# Tuning a minibinder against GreAB

The target is the transcription elongation factor GreAB from Planctomycetota.

Target sequence: MDPSDTILSTIDYARLQPLVRDAIVSGSTPQYLIAALEAKLKHARVVEPEQMPADVVTMNSQVRVRDLDIDEVETYTLVYPSFADIAEGNLSVLTPIGAGVLGHVKGATIDMELPYGFSRVRIEDVHFQPESVGQYDV

Starting binder: MKDLAEQLKISPLVKYRTFAKMAELALKGLDSENEEEFRRKFIEYAKKLGVNDPEQIEEMYQFFIANKDELVKELGKFYFGYNENQ

Modelled complex:
Amino acid sequence: MDPSDTILSTIDYARLQPLVRDAIVSGSTPQYLIAALEAKLKHARVVEPEQMPADVVTMNSQVRVRDLDIDEVETYTLVYPSFADIAEGNLSVLTPIGAGVLGHVKGATIDMELPYGFSRVRIEDVHFQPESVGQYDV
Amino acid sequence: MKDLAEQLKISPLVKYRTFAKMAELALKGLDSENEEEFRRKFIEYAKKLGVNDPEQIEEMYQFFIANKDELVKELGKFYFGYNENQ
């Protein structure tokens, strides 16, 4: 995962900063996820929502993600933690897949560090990206 | 937990990757909606992740089932942001 390839909207950038800060203070989020998101925030290209490429994973986008180790595709909506509900497909950004795919483009392969090893996923498609339909306040 | 991996001769990564995927399916209700498919998926994922001995797969499966509620809660929280109050 290369945080310098990350594209974030100004809105997502502004909302993710306090989220990461609060996760650090609470101590409930694994340090490597915090570090991954901090690196993205530090190195991301930040653009206005109107200029967000349609095929980039943004907060509240629906994303098709392929697990390359078992060749299975899952569909998630990437959400802030208080809206997490995996039974409905709502995946928190404070998770390995969520932190990994945030800000990357369709077709990207992400190597996510986990305890005991790595997981490889590929972004197969981006659906319902709010920015592409002018929904910036989601 | 080191002892379990050594007893089964399975790396912790393979074990917990299999368990995490099955926890995701359980949170989506597959374990109660189609128990035969749930077991089939467990076997499929264990094999794809490199466990080829049927006896080892059965031991993994029985361990997962025996500990399902705790594994689903803990792995669901870590991998998927599961909130048990919903």

All structures and outcomes described here were predicted by a model, and none was measured experimentally.

## Variant 1

With K21->D, Y79->R and F80->V, the binder underperformed the starting design by a wide margin in silico. No reliable pose emerged. In helix 2, K21 had formed a salt bridge with target E74, which aspartate could repel. In helix 4, Y79 had rested on target L114, and F80 on I86 and L91, so hydrophobic packing may also have suffered.

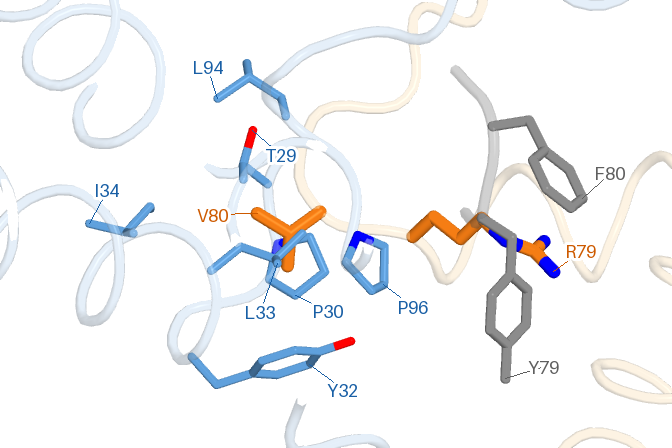
F80->V and Y79->R, overlaid on the earlier pose near target Y32, L94 and P96, with old side chains gray, new ones orange and target residues blue. Throughout, dashed lines are the polar contacts of just the one model drawn; the text goes by what most predictions agree on, which may be fewer bonds.

## Variant 2

Y45->H, F78->M, Y79->M and F80->I together underperformed heavily in silico. Y45, in helix 3, had lain against target I70 and E72, and F78 against P30, Y32, P96 and P115. Replacing so many large rings at once may have thinned the interface, but the model could not place the binder convincingly.

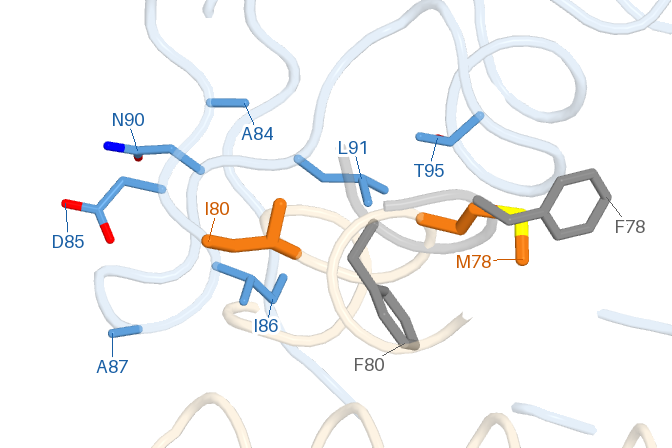
F78->M and F80->I, overlaid on the earlier pose near target I86, L91 and T95.

## Variant 3

The combination L13->N, E24->D, L27->I and Y79->D underperformed in silico, and its pose was uncertain. Along helix 2, L13 had contacted target Y116 and G117, and L27 had met I86. Asparagine at 13 and aspartate at 79 put polar groups where greasy surfaces had met, a plausible cost.

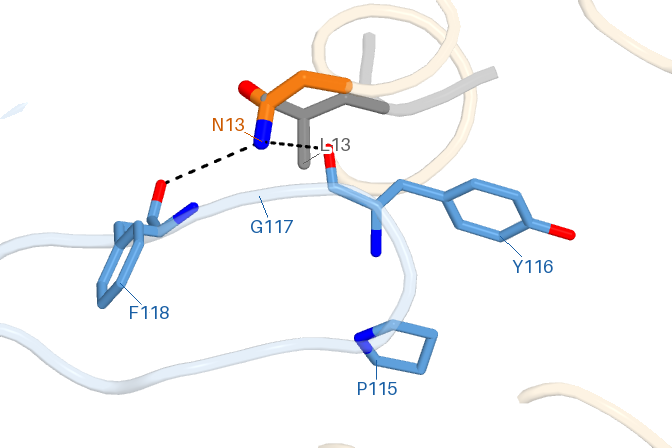
L13->N beside target Y116, G117 and F118.

## Variant 4

Carrying E24->D, L49->F and Q86->N, this variant greatly underperformed in silico. E24 had hydrogen-bonded to target Y76, loop residue Q86 to the backbone of target A84, and L49 in helix 3 had touched target I70. Shorter polar side chains might fall short of their partners, though no dependable pose was available to check.

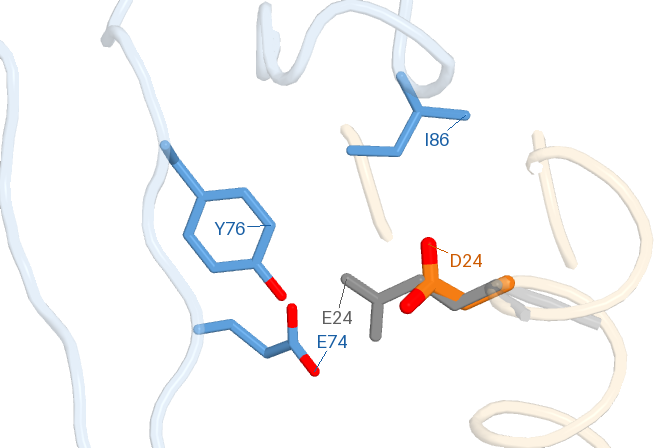
E24->D, overlaid on the earlier pose near target E74, Y76 and I86.

## Variant 5

K21->L, E24->H, K41->G and K48->I underperformed as a set in silico. K21 and K41 had paired with target E74 and E72, while K48 had hydrogen-bonded to the backbone of target I70. The binding mode was unresolved, but stripping positive charge from opposite an acidic strand probably hurt, and glycine can destabilize a helix.

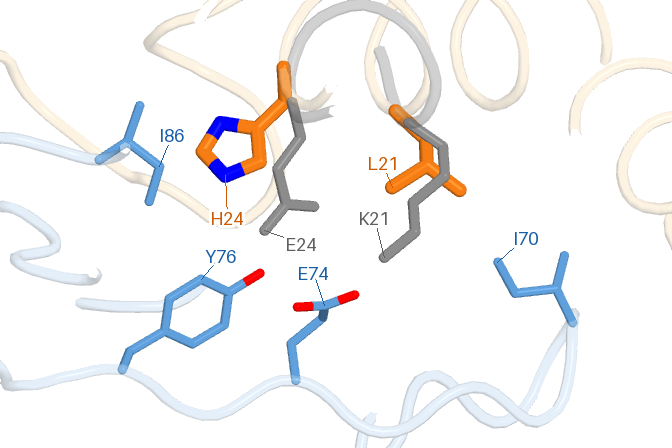
E24->H and K21->L, overlaid on the earlier pose near target I70, E74 and Y76.

## Variant 6

After L13->E, R17->L and E44->K, the binder underperformed in silico, without a trustworthy pose. Lysine at 44, in helix 3, could have relieved repulsion from target E72. However, leucine could not replace the salt bridges from R17 to target D67 and D69, and position 13 brought another acid toward that region.

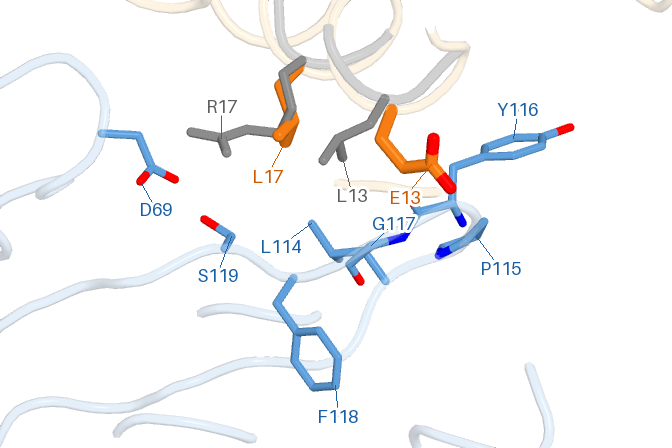
R17->L and L13->E, overlaid on the earlier pose near target D69, Y116 and S119.

## Variant 7

The single mutation L13->Y outperformed the starting design in silico. Tyrosine kept leucine's contacts with target Y116 and G117, extended the packing to F118, and hydrogen-bonded to D69 and the F118 backbone. A broad ring with a polar tip seemed to suit this partly aromatic, partly acidic site. This variant became the parent sequence.

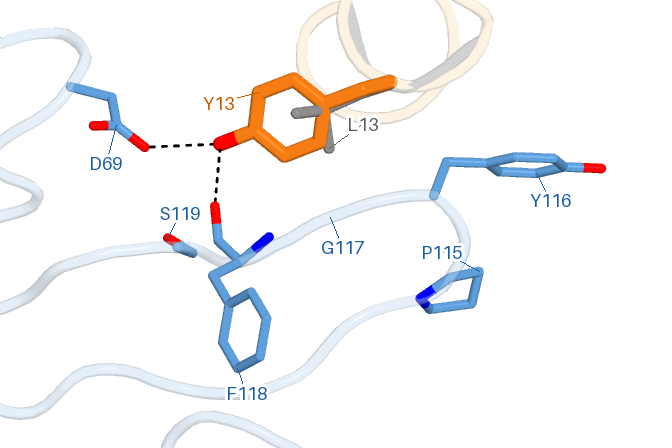
L13->Y among target D69, Y116, G117 and F118.

## Variant 8

E24->K, Y45->E, E74->Y and Y79->F left the binder sharply underperforming the parent sequence in silico. Y45 had packed against and hydrogen-bonded to target E72, where glutamate risked repulsion. The binder's own E74, in helix 4, had no lasting target partner. With no credible pose, the responsible mutation remained unclear.

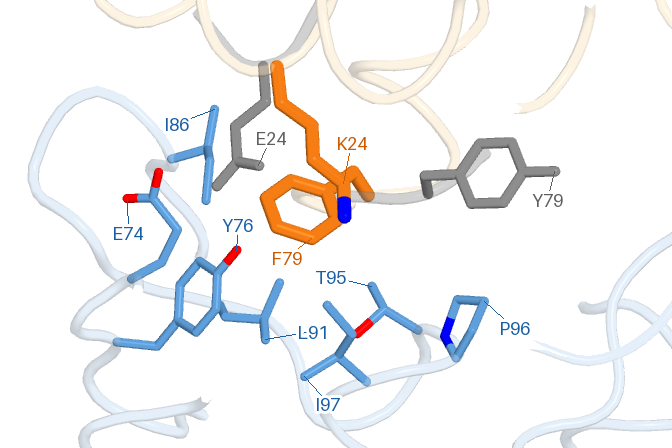
E24->K and Y79->F, overlaid on the earlier pose near target E74, Y76 and P96.

## Variant 9

F78->I roughly matched the parent sequence in silico and was not kept. Phenylalanine had lain on target P30, Y32 and P115, whereas isoleucine only grazed Y32, P96 and P115. Binder Y13 also stopped packing against target F118. The ring at 78 was apparently dispensable despite its contacts.

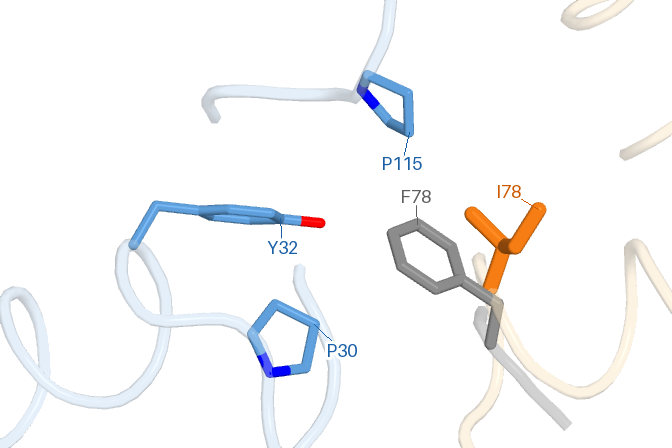
F78->I near target P30, Y32 and P115.

## Variant 10

Three helix 2 mutations, P12->D, E24->Q and K28->S, underperformed in silico. Position 12 lost target Y116, glutamine only brushed E74 and Y76, and serine gave up the salt bridge to E74. These losses apparently outweighed both the removal of a like-charge pair and a new bridge from binder K21 to target E72.

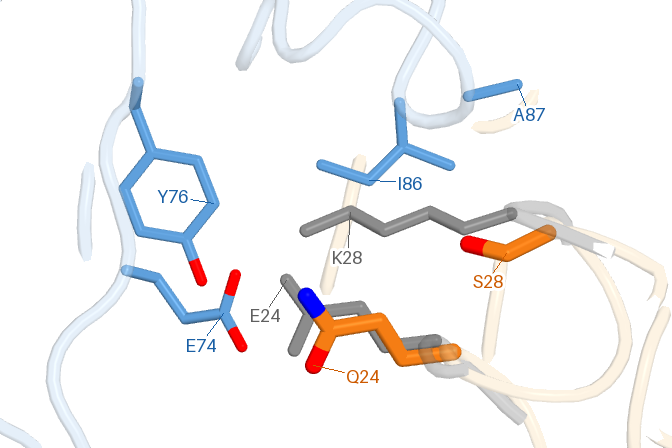
E24->Q and K28->S near target E74, Y76 and A87.

## Variant 11

With P12->R, Y16->M and K21->I, the variant underperformed markedly in silico and found no convincing pose. P12 and Y16 had both leaned on target Y116. Disturbing that ring packing while removing the charge of K21 may have loosened helix 2 at separate points.

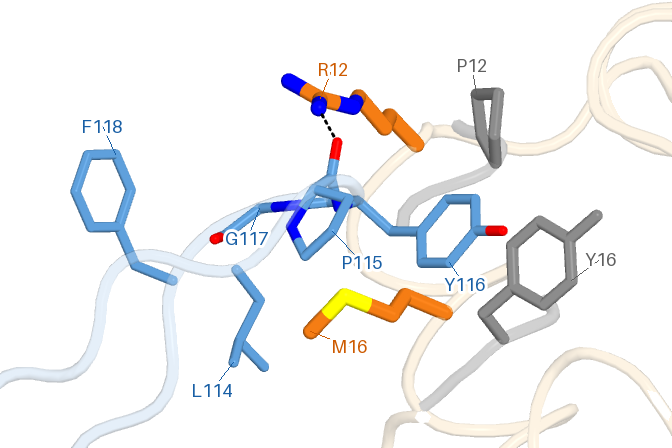
P12->R and Y16->M beside target P115, Y116 and G117.

## Variant 12

K2->L, E24->K and F80->Y outperformed the parent sequence in silico, and all were carried forward. Where glutamate had faced target E74 with like charge, K24 formed a salt bridge and also touched I86. Binder K21 switched from target E74 to D67 and E72. Y80 preserved the packing on target I86 and L91, while L2, in helix 1, made no consistent contact. Charge matching was an attractive explanation, but E24->K was never tested alone and had not rescued variant 8.

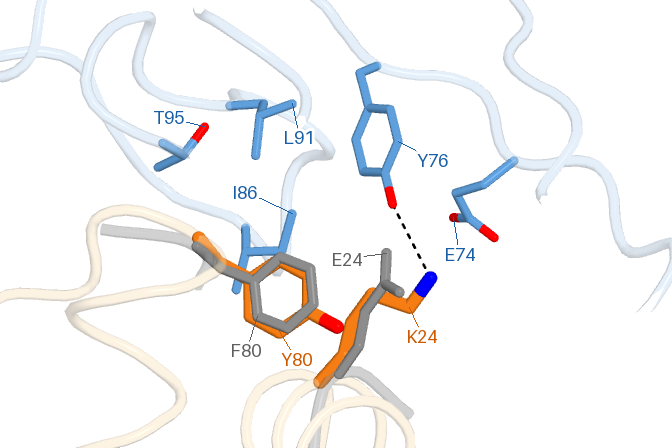
F80->Y and E24->K near target E74, I86 and L91.

## Variant 13

Y13->I, K24->M, F78->Y and Y80->F underperformed severely in silico. Isoleucine lost the bonds to target D69 and F118, and methionine touched target E74 without neutralizing it. Y78 retained only target P30, and F80 only I86. Losing the recently gained polar interactions probably contributed.

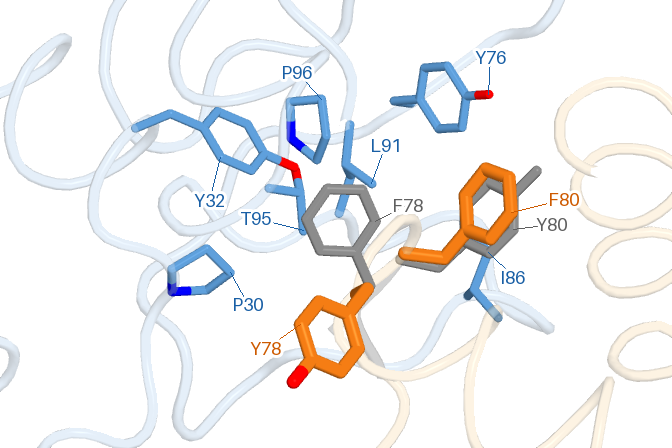
F78->Y and Y80->F near target P30, I86 and L91.

## Variant 14

Combining Y16->H, A23->V, N52->T and F78->I outperformed the parent sequence in silico and replaced it. Histidine still lay against target Y116, I78 made only glancing contacts, and neither V23 in helix 2 nor T52 in a loop engaged the target. Binder K21 gained a bridge to target D69, but Y13 lost its bond there and R17 lost target D67 and S119. The contacts offered no clear explanation for the gain.

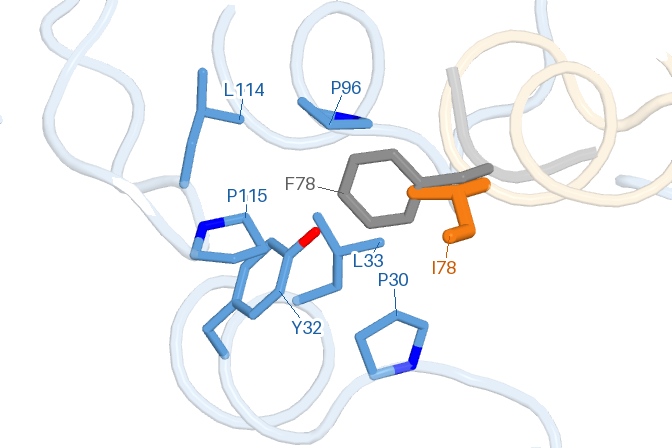
F78->I near target P30, Y32 and P96.

## Variant 15

K15->V, H16->T, T18->V and D69->E again outperformed in silico, giving a new parent sequence. T16 only skimmed target Y116, and binder positions 15 and 18 in helix 2 and 69 in helix 4 had no regular target partner. Y13 recovered target D69 and its packing on F118, and R17 recovered D67, although K21 released D69. Any benefit may have come indirectly, through how helix 2 settled.

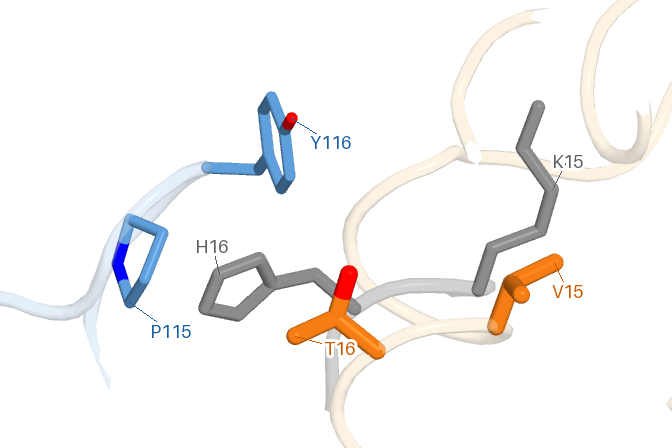
H16->T and K15->V near target P115 and Y116.

## Variant 16

Y13->Q, T16->E, K28->D and K77->L underperformed the parent sequence in silico. Glutamine kept the bond to the target F118 backbone but lost D69 and the packing on L114 and F118. D28 abandoned target A87, and binder K24 lost its bridge to target E74. Positions 16 and 77 remained marginal. The missing ring and added acids were both plausible causes.

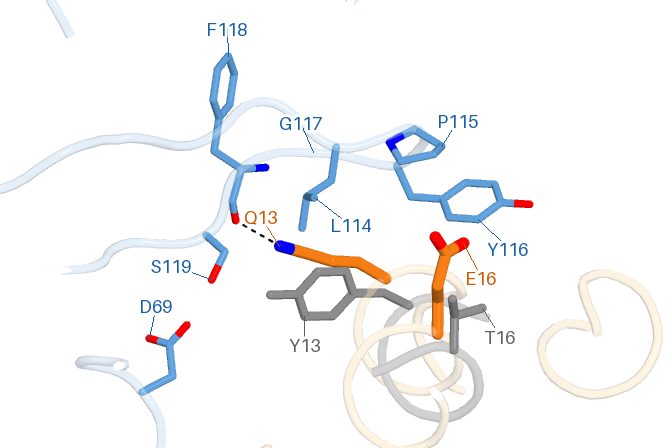
Y13->Q and T16->E near target D69, Y116 and F118.

## Variant 17

E59->Q was about level with the parent sequence in silico and was not adopted. Neither side chain at this helix 4 position contacted the target consistently, which fitted the indifference to its charge.

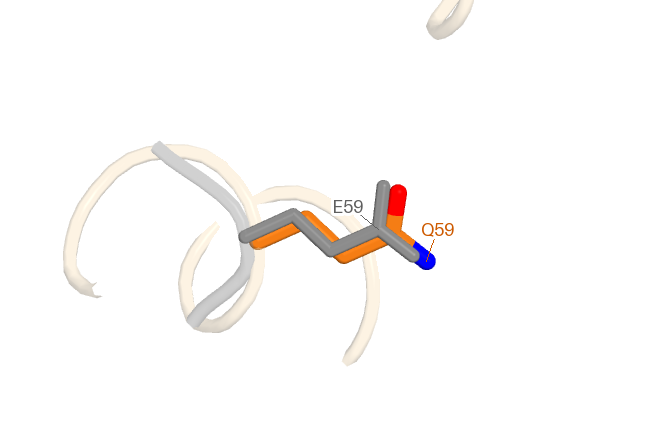
E59->Q, with no target residue close enough to draw.

## Variant 18

Together, P12->G, K24->D, L27->K and Y45->F underperformed drastically in silico. Aspartate turned the bridge with target E74 into a like-charge encounter, K27 left I86, and glycine scarcely reached Y116. F45, lacking a hydroxyl, lost the hydrogen bond to target E72 along with the I70 contact. Binder K21 also lost its salt bridges, so electrostatics and packing probably both deteriorated.

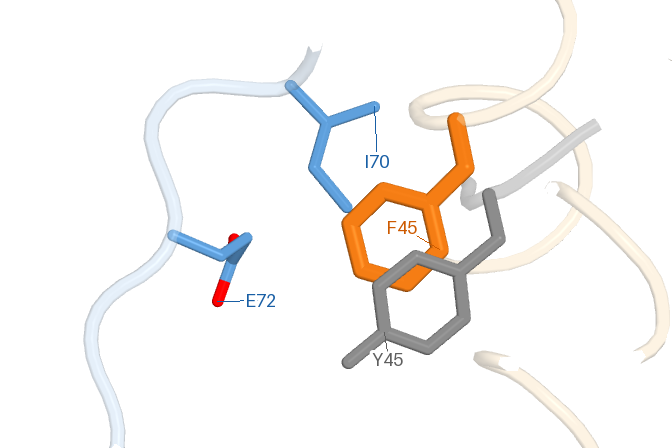
Y45->F beside target I70 and E72.

## Variant 19

K21->Y, L27->F, Y45->M and Y79->F performed on a par with the parent sequence in silico and were not retained. F27 still covered target I86, M45 covered I70 and E72, and F79 covered L114 and P115. Y21 traded its predecessor's salt bridges for packing on target E72. Preserved bulk and a new bridge from binder K28 to target E74 may have compensated.

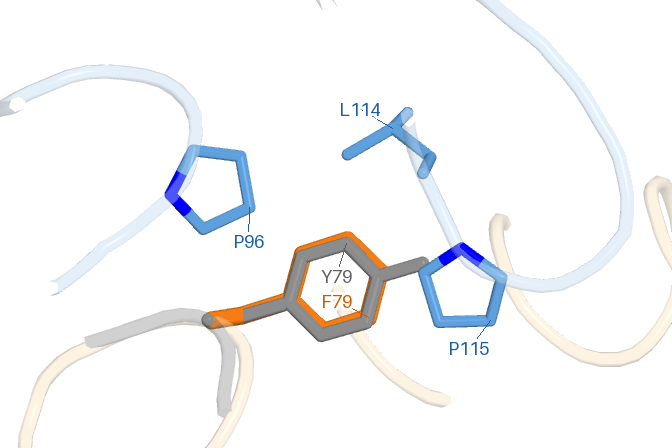
Y79->F near target P96, L114 and P115.

## The final design

Variant 15 was the best overall. It far outperformed the starting design in silico, with a confidently predicted interface.

Final sequence: MLDLAEQLKISPYVVTRVFAKMVKLALKGLDSENEEEFRRKFIEYAKKLGVTDPEQIEEMYQFFIANKEELVKELGKIYYGYNENQ

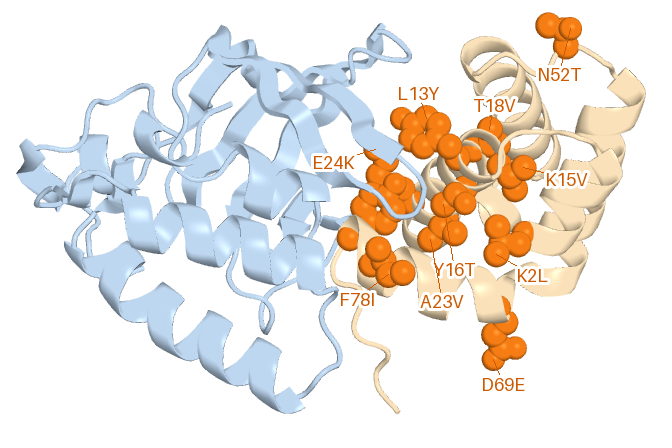
The final complex, with the target pale blue, the binder pale orange and side chains that differ from the start as orange spheres.

## What this target wants from a binder

The predictions favor tyrosine at binder position 13, the only improvement isolated by a single mutation. It spans target L114, Y116, G117 and F118 and hydrogen-bonds to D69, while P12 and, in the final model, L2 lean on Y116.

They also favor positive charge along helix 2, facing target D67, D69, E72 and E74. R17, K21 and K24 supply it, although tyrosine at 21 was tolerated alongside other mutations.

Elsewhere, the models prefer substantial nonpolar surface: leucine or phenylalanine at 27 against target I86, tyrosine or methionine at 45 beside L49 against target I70, and aromatic rings at 79 and 80 against target L114, P115, I86 and L91. Binder positions 16, 59 and 78 appear more forgiving.

The predictions argue against acids at 21, 24, 28 or 45, smaller side chains at 13, and charges at 27 or 79. These warnings come from combined mutations, so each is an inference about predicted binding.